User: The target is an HTH asnC-type domain-containing protein from Alphaproteobacteria, or one domain of it: MEQDTNDIRRKRRSDHGIDDTDRKLLALLTEDSAQSYAELSKKVHLSAPAVHERVKRLKASQVISRNTVTLDGPKLGRPFLAFVHVNLTGLGERDKFVQLAEHSDVEEVHSVAGDSCLLIKVRCTDAAALEDFLARTRELGEVTTTRSYVVLNTYLERGVQAILD

The starting design is an 85-residue minibinder: MSEYEKQLEELRKYAEEKGSEFARLVLELAERIEDEKLREKFAEVGLELAKVFVERGTESEYELELELKMSPDIIVFEFRWRKKN

This is the structural model for those sequences.
């Protein structure tokens, strides 16, 4: 019995709806989504119609959740990056967390295990904008403490990766 | 005069003339940073924050804790606010 590593990977991935070719396509798209199906087809050794059908399936299944671009914060006048730990006295209403997420400087809001309830990624214009955000957070009423971690250097920032190694 | 030296001069003014404890802490910690680029960025960010805290009169709202955790190239710059009793 010949154990074909590529064949085994395809069977294992197809049981989860995503095979190795799908992952290769996703990796290429996350690197540069402007590639044509013709360009992608050459790299994954499929016809362009077959690539199109795979991408359509990946979008329909929400593996490709949306099409967006990434932006450079400093070039857009948002060079000030911070992570804010927020402690709350109770669980709070979900509506209050949604209000935090609606602030345009907020990029991420997470409920985390540990000493605090929320970890918030904030990218803003300057220190004054950060202080404005902190003041707004305190006005939600249930906040007892905040800790702000100001980023001095970003060594790596990227999204979810398609390849599992 | 380097940008770092200009930042230090402004930080000293905020510490000495405006009584900013935050600015004083930034000055003390900056000297311990060996990496020149990180030291300059630390002073820059620290000065921006000191200016805001002084101009808005909000420094007393913060429990000030500036911490340098030096592993080869990592500096943690944090400050904390706590609701007053």
């Amino acid at each position: 019995m010949e154990q074909d590593t590529n064949d085994i990977r395809r069977k294992r991935r197809s049981d989860h709806g995503i095979d190795d070719t799908d992952r290769k396509l996703l990796a290429l798209l996350t690197e540069d989504s402007a590639q044509s199906y013709a360009e992608l087809s050459k790299k994954v050794h499929l016809s362009a119609p077959a690539v199109h059908e795979r991408v359509k399936r990946l979008k329909a299944s929400q593996v490709i959740s949306r099409n967006t671009v990434t932006l450079d914060g400093p070039k857009l006048g948002r060079p000030f990056l911070a992570f804010v730990h927020v402690n709350l006295t109770g669980l709070g209403e979900r509506d209050k967390f949604v209000q935090l997420a609606e602030h345009s400087d907020v990029e991420e809001v997470h409920s985390v295990a540990g000493d605090s309830c929320l970890l918030i990624k904030v990218r803003c214009t300057d220190a004054a904008a950060l202080e404005d955000f902190l003041a707004r957070t305190r006005e939600l009423g249930e906040v007892t403490t905040t800790r702000s971690y100001v980023v001095l250097n970003t060594y790596l920032e990227r999204g979810v990766q398609a390849i599992l190694d | 005069m380097s940008e770092y030296e200009k930042q230090l001069e402004e930080l000293r003014k905020y510490a000495e003339e405006k009584g900013s404890e935050f600015a004083r802490l930034v000055l003390e910690l900056a000297e311990r940073i060996e990496d020149e680029k990180l030291r300059e960025k630390f002073a820059e960010v620290g000065l921006e924050l000191a200016k805001v805290f002084v101009e808005r009169g909000t420094e007393s709202e913060y429990e000030l804790e500036l911490e340098l955790k030096m592993s080869p190239d990592i500096i943690v710059f944090e400050f904390r606010w706590r609701k007053k009793n």

Where do they meet?

Model: The binder's second strand pairs with the target strand running from Thr144 to Val150. Its third helix lies against the target's Phe80, Leu152 and the helix bearing Ala127, Ala128, Glu131 and Asp132. All structures and effects here are computed, and none is confirmed by experiment. Each trial is compared with the template, the best design so far.

User: The first trial is E48P/R56I, in the binder's third helix. What happens?

Model: Glu48 grazes the target's Phe80, Asp126 and Ala127, while Arg56 hydrogen-bonds to the Ala128 backbone and forms salt bridges with Glu131 and Asp132. The pair is predicted to be strongly deleterious, with no reliable placement of the binder. Proline may disrupt the helix, though the swaps cannot be separated.

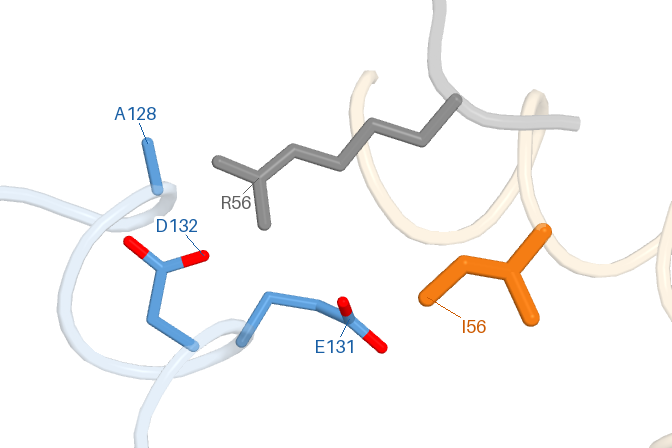
R56I laid onto the template's pose near Ala128, Glu131 and Asp132, with the old side chain gray, the new one orange and target residues blue. These views use one predicted model apiece and draw its polar contacts as dashes; the description keeps to bonds found in a majority of the models.

User: What about V45T/R56A?

Model: Binder Val45 rests on the target's Phe80, Val150 and Leu152, and Arg56 reaches the acidic pair. Predicted affinity is about unchanged. Thr45 keeps Phe80 and Leu152, Ala56 makes no lasting contact, and binder Tyr62 moves from Glu131 to Arg138 and Val143. The arginine's salt bridges seem dispensable here.

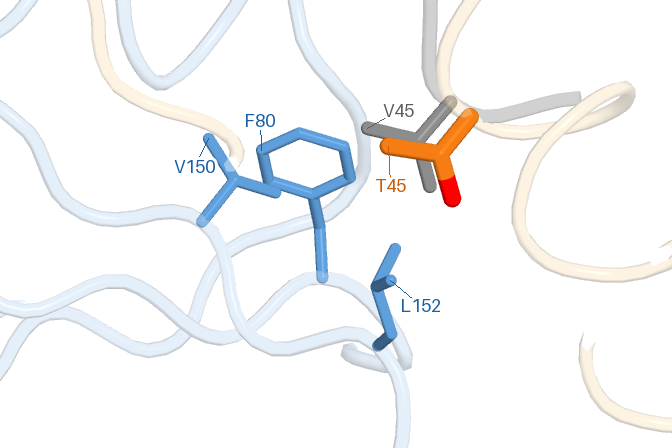
V45T beside the target's Phe80, Val150 and Leu152.

User: And R56Q/V76L?

Model: Besides Arg56, this changes Val76, a strand residue touching the target's Tyr149. The variant is less likely to bind, by the model, and its position is uncertain. Since alanine was tolerated at 56, lost charge alone is a poor explanation. Leucine may suit the strand less than branched valine.

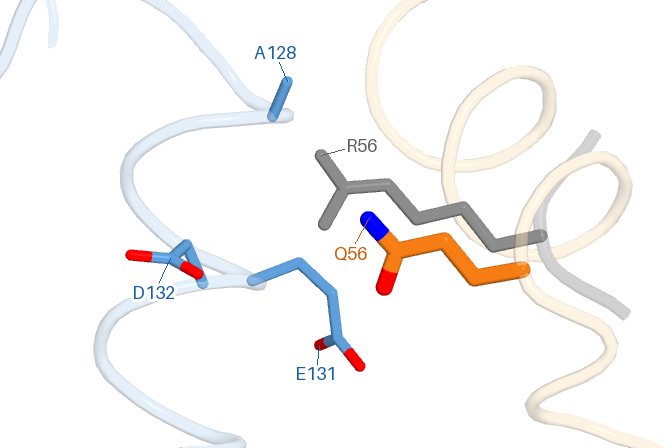
R56Q near the target's Ala128, Glu131 and Asp132.

User: How does E48S/F77Q fare?

Model: Glu48 is peripheral, while binder Phe77 pairs its backbone with the target's Val150 and touches Leu152. Predicted affinity is lower, and no dependable complex emerges. Glutamine can still pair through its backbone, so the cost may be the lost hydrophobic ring, or serine weakening the helix.

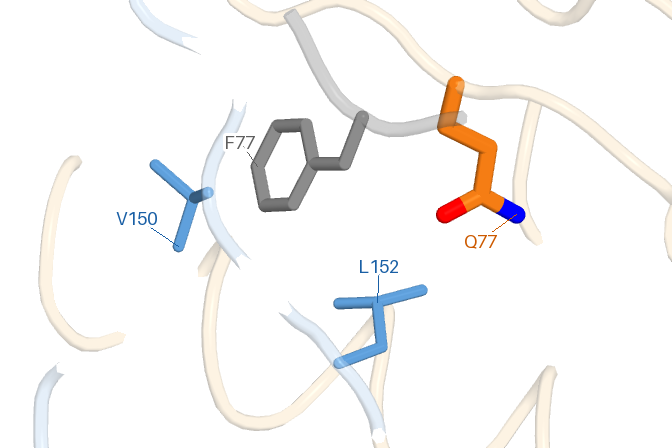
F77Q beside the target's Val150 and Leu152.

User: What does E48R/R56Q do?

Model: It reverses the charge near the target's Asp126 and removes the one facing Glu131 and Asp132. The binder is much less likely to bind, by the model. With no trustworthy pose, contacts cannot explain why.

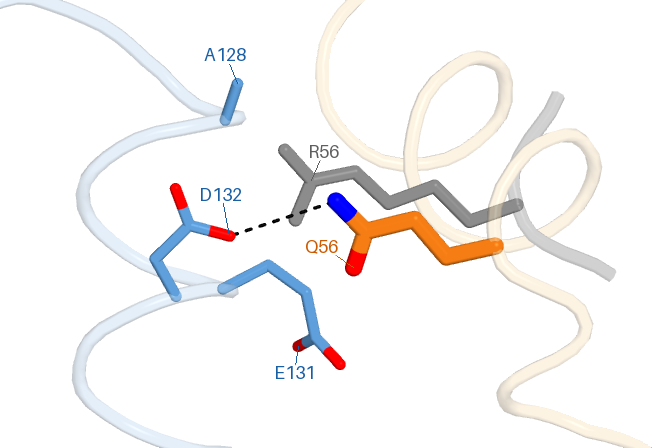
R56Q with the target's Ala128, Glu131 and Asp132.

User: And V45I/L49M?

Model: Both binder residues touch the target's Phe80, with Val45 also on Val150 and Leu152, and Leu49 on Ala127. The change is predicted to be neutral, so the starting design remains the template. Ile45 and Met49 keep the same partners, suggesting that this hydrophobic patch accepts some variety in shape.

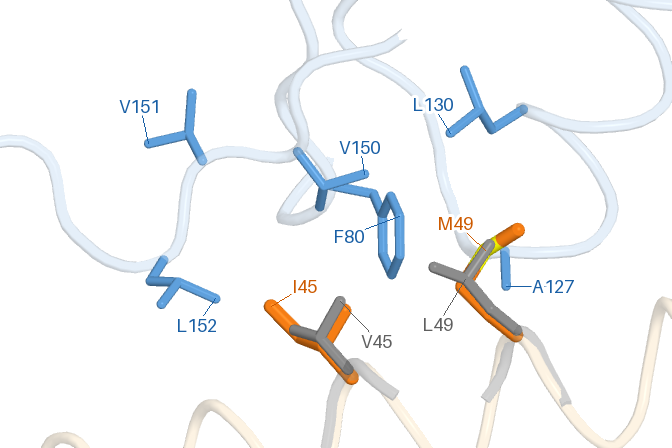
V45I and L49M among the target's Phe80, Ala127, Val150 and Leu152.

User: What about V45A/F79K?

Model: Val45 covers that patch, while binder Phe79 sits against the target's Leu130 and Leu134 and pairs with Ser148. Predicted affinity falls, and the binder has no settled position. Stripping hydrophobic bulk from two places at once may be the cause.

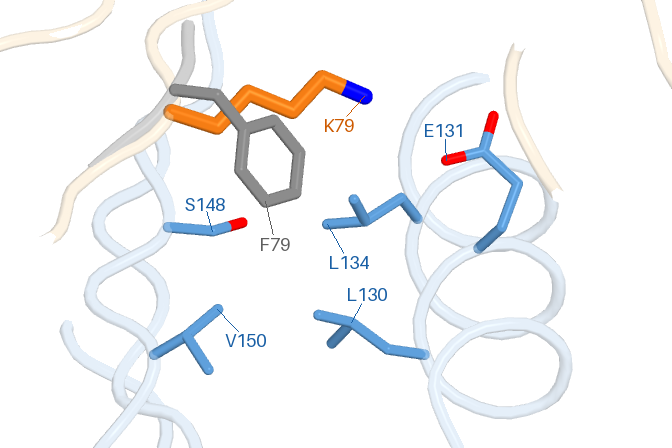
F79K near the target's Leu130, Leu134 and Ser148.

User: And R56D/F79H?

Model: These replace the arginine facing Glu131 and Asp132 and the ring against the target's leucines. The pair is predicted to be deleterious, leaving the docking unresolved. Aspartate could repel the acidic pair, and histidine is more polar than phenylalanine.

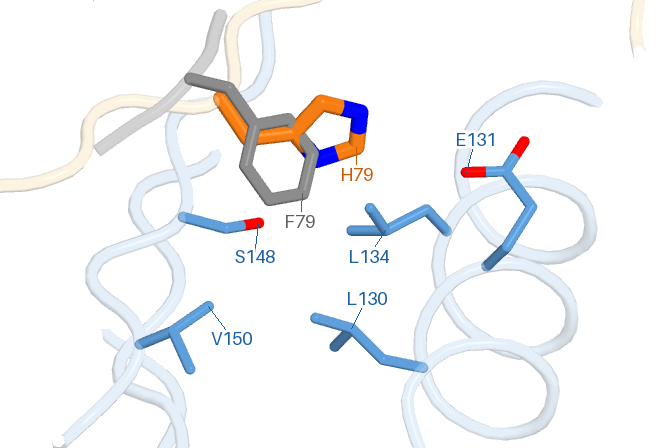
F79H near the target's Leu130, Leu134 and Ser148.

User: How about F53W/R56H?

Model: Binder Phe53 and Arg56 both meet the target's Glu131. Predicted affinity is far lower, with no credible pose to inspect. Two bulky rings a helical turn apart might crowd this spot.

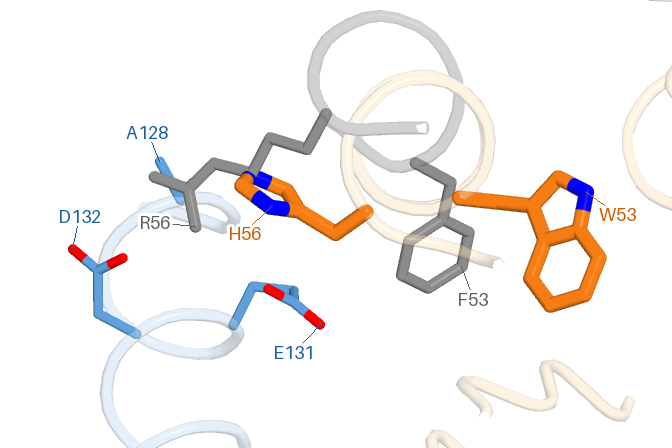
R56H and F53W laid onto the template's pose near the target's Ala128, Glu131 and Asp132.

User: What happens with V52Q/Y62F?

Model: Binder Val52 nestles against the target's Ala127, Ala128 and Glu131, and Tyr62 hydrogen-bonds to Glu131. Binding becomes less likely, by the model, and the arrangement is unclear. Glutamine may be too long and polar for the alanines, while phenylalanine lacks the bonding hydroxyl.

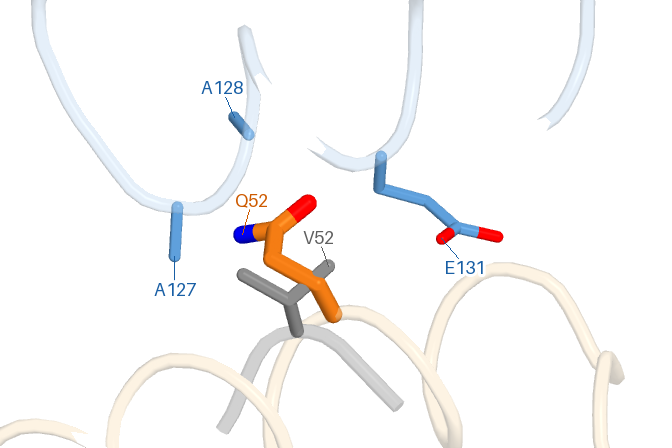
V52Q facing the target's Ala127, Ala128 and Glu131.

User: And D73P/F79K?

Model: Asp73, in a binder loop, brushes the target's Tyr155, and Phe79 lies on Leu130 and Leu134. The pair is predicted to be strongly beneficial and becomes the template.

The binder's strand slides by two residues. Ile75 now pairs with the target's Val150, Phe77 with Ser148, Lys79 with Thr146 and Trp81 with Thr144. Phe77 inherits the leucines, Lys79 forms a salt bridge with Glu131, and binder Glu67 gains one with Arg147. Pro73 only skims Leu152. F79K fared differently alongside V45A, so context matters, and proline may favor the new alignment.

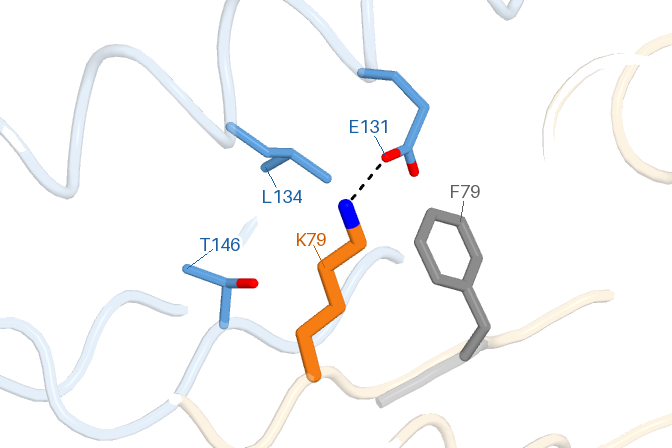
F79K near the target's Glu131, Leu134 and Thr146, with the old binder laid onto the new pose.

User: From that template, what does P73L/F77T do?

Model: Pro73 lies lightly on the target's Leu152, and Phe77 covers Leu130, Leu134, Ser148 and Val150. Predicted affinity is lower. Leu73 gains a backbone bond to Leu152 and touches Tyr155, but Thr77 keeps only its backbone bond to Ser148, and the Glu67 salt bridge goes. Threonine is probably too small to cover the leucines.

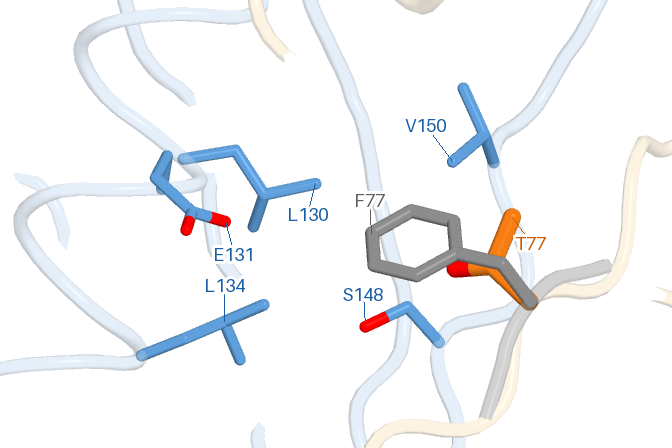
F77T beside the target's Leu130, Leu134, Ser148 and Val150.

User: And I75L/K79R?

Model: Binder Ile75 contacts the target's Val150 and Leu152, while Lys79 bonds with Glu131 and Thr146. The model makes this variant much less likely to bind. Arg79 preserves both interactions, but Leu75 retains only the backbone bond to Val150, and Glu67 loses Arg147. That hints that isoleucine's shape matters, though neither swap is isolated.

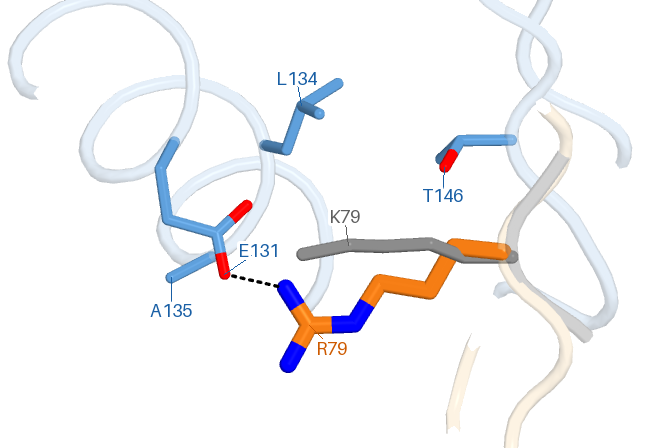
K79R near the target's Glu131, Leu134 and Thr146.

User: What about L29Q/W81F?

Model: Leu29, in the binder's second helix, has no regular target contact. Trp81 touches the target's Arg138 and Thr145 and pairs with Thr144. The swaps are predicted to be deleterious. Phe81 keeps only Arg138, and Gln29 stays off the interface. The smaller ring may anchor the strand less well, or glutamine may unsettle the binder's fold.

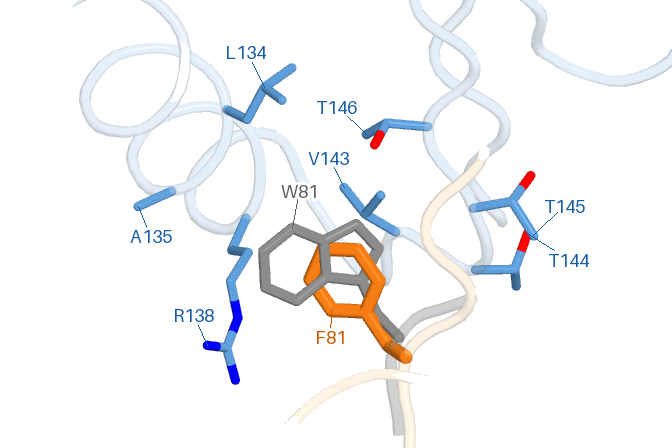
W81F near the target's Arg138, Thr144 and Thr145.

User: And Y62H/P73L?

Model: In this template, binder Tyr62 only grazes the target's Glu131, as Pro73 does Leu152. Predicted affinity drops sharply. His62 has no stable contact, and Leu73 leans on Leu152. The contacts do not explain the drop, though both trials that remove Pro73 lose ground, which fits a role in shaping the loop.

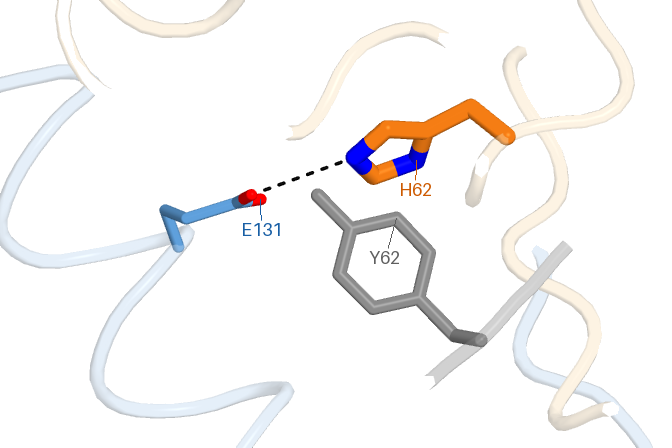
Y62H near the target's Glu131, with the old binder laid onto the new pose.

User: How does K37E/W81F fare?

Model: Binder Lys37 brushes the target's Asn153, and Trp81 holds the strand's end by Arg138. This pair is predicted to be strongly deleterious. Glu37 sits clear of the target, while Phe81 touches Arg138 and Val143 through Thr146, keeping its backbone bond. However, the Glu67 and Lys79 salt bridges both vanish, which may matter more than the ring's contacts.

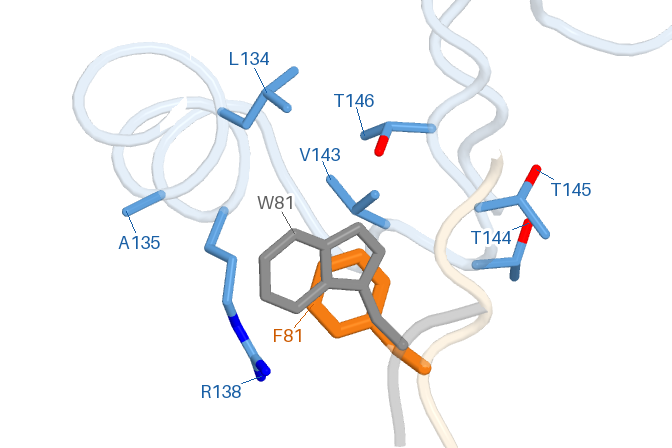
W81F with the target's Arg138 and Val143 through Thr146.

User: And V52T/L64P?

Model: Val52 meets the target's Ala127, Ala128 and Glu131, while Leu64, in the binder's first strand, is off the interface. Binding is far less likely, by the model. Thr52 keeps only the alanines, Pro64 makes no lasting target contact, and binder Glu67 and Glu78 both lose Arg147. Proline lacks a backbone NH and could distort the sheet that positions them.

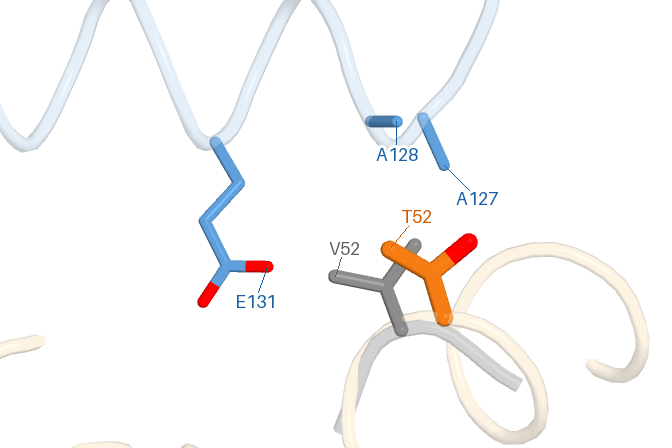
V52T facing the target's Ala127, Ala128 and Glu131.

User: What about F77Y/R80H?

Model: Binder Phe77 covers the target's Leu130, Leu134, Ser148 and Val150, and Arg80 touches Thr145. Predicted affinity is much higher, and this becomes the template. Tyr77 keeps the ring's contacts and adds a hydrogen bond to Glu131, while His80 stays on Thr145. The hydroxyl plausibly helps, as might less positive charge near Arg147, but the credit cannot be divided.

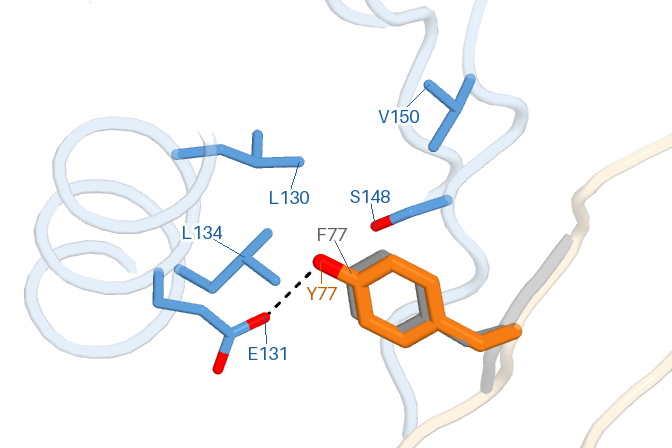
F77Y among the target's Leu130, Glu131, Leu134, Ser148 and Val150.

User: Which design is best overall?

Model: The one carrying D73P/F77Y/F79K/R80H, with a confidently modelled interface and far higher predicted affinity than the start: MSEYEKQLEELRKYAEEKGSEFARLVLELAERIEDEKLREKFAEVGLELAKVFVERGTESEYELELELKMSPPIIVYEKHWRKKN

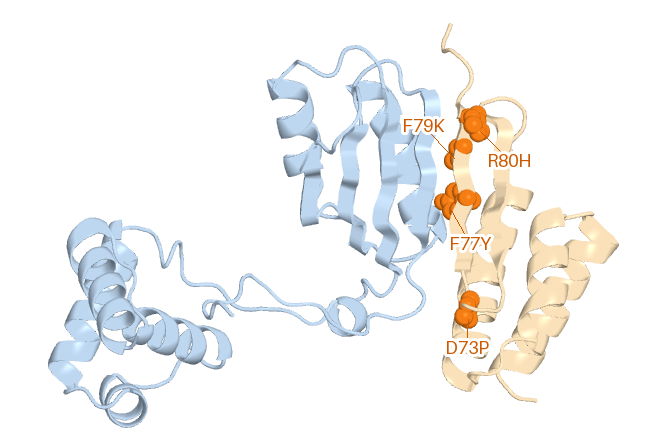
The final complex, with the target pale blue, the binder pale orange and side chains that differ from the start as orange spheres.

User: So what does this target want from a binder?

Model: The predictions favor a strand paired with the target's Val150, Ser148, Thr146 and Thr144 through binder positions 75, 77, 79 and 81. They favor isoleucine at 75, against Val150 and Leu152, and an aromatic ring at 77 that covers Leu130 and Leu134, with tyrosine also reaching Glu131. Lysine at 79 complements Glu131, tryptophan at 81 lies against Arg138, and glutamates at 67 and 78 complement Arg147. Proline at 73 accompanies this alignment.

On the binder's helix, the model favors hydrophobic side chains at 45 and 49, facing the surface around Phe80 and Ala127, and compact valine at 52. Arg56 pairs with the target's Asp132, although alanine was tolerated there in the starting pose.

The predictions argue against proline within the helix or first strand, small or polar replacements for the ring on Leu130 and Leu134, and changes that cost the salt bridges to Arg147 and Glu131 in the shifted pose. Because the swaps came in pairs, each preference remains an inference.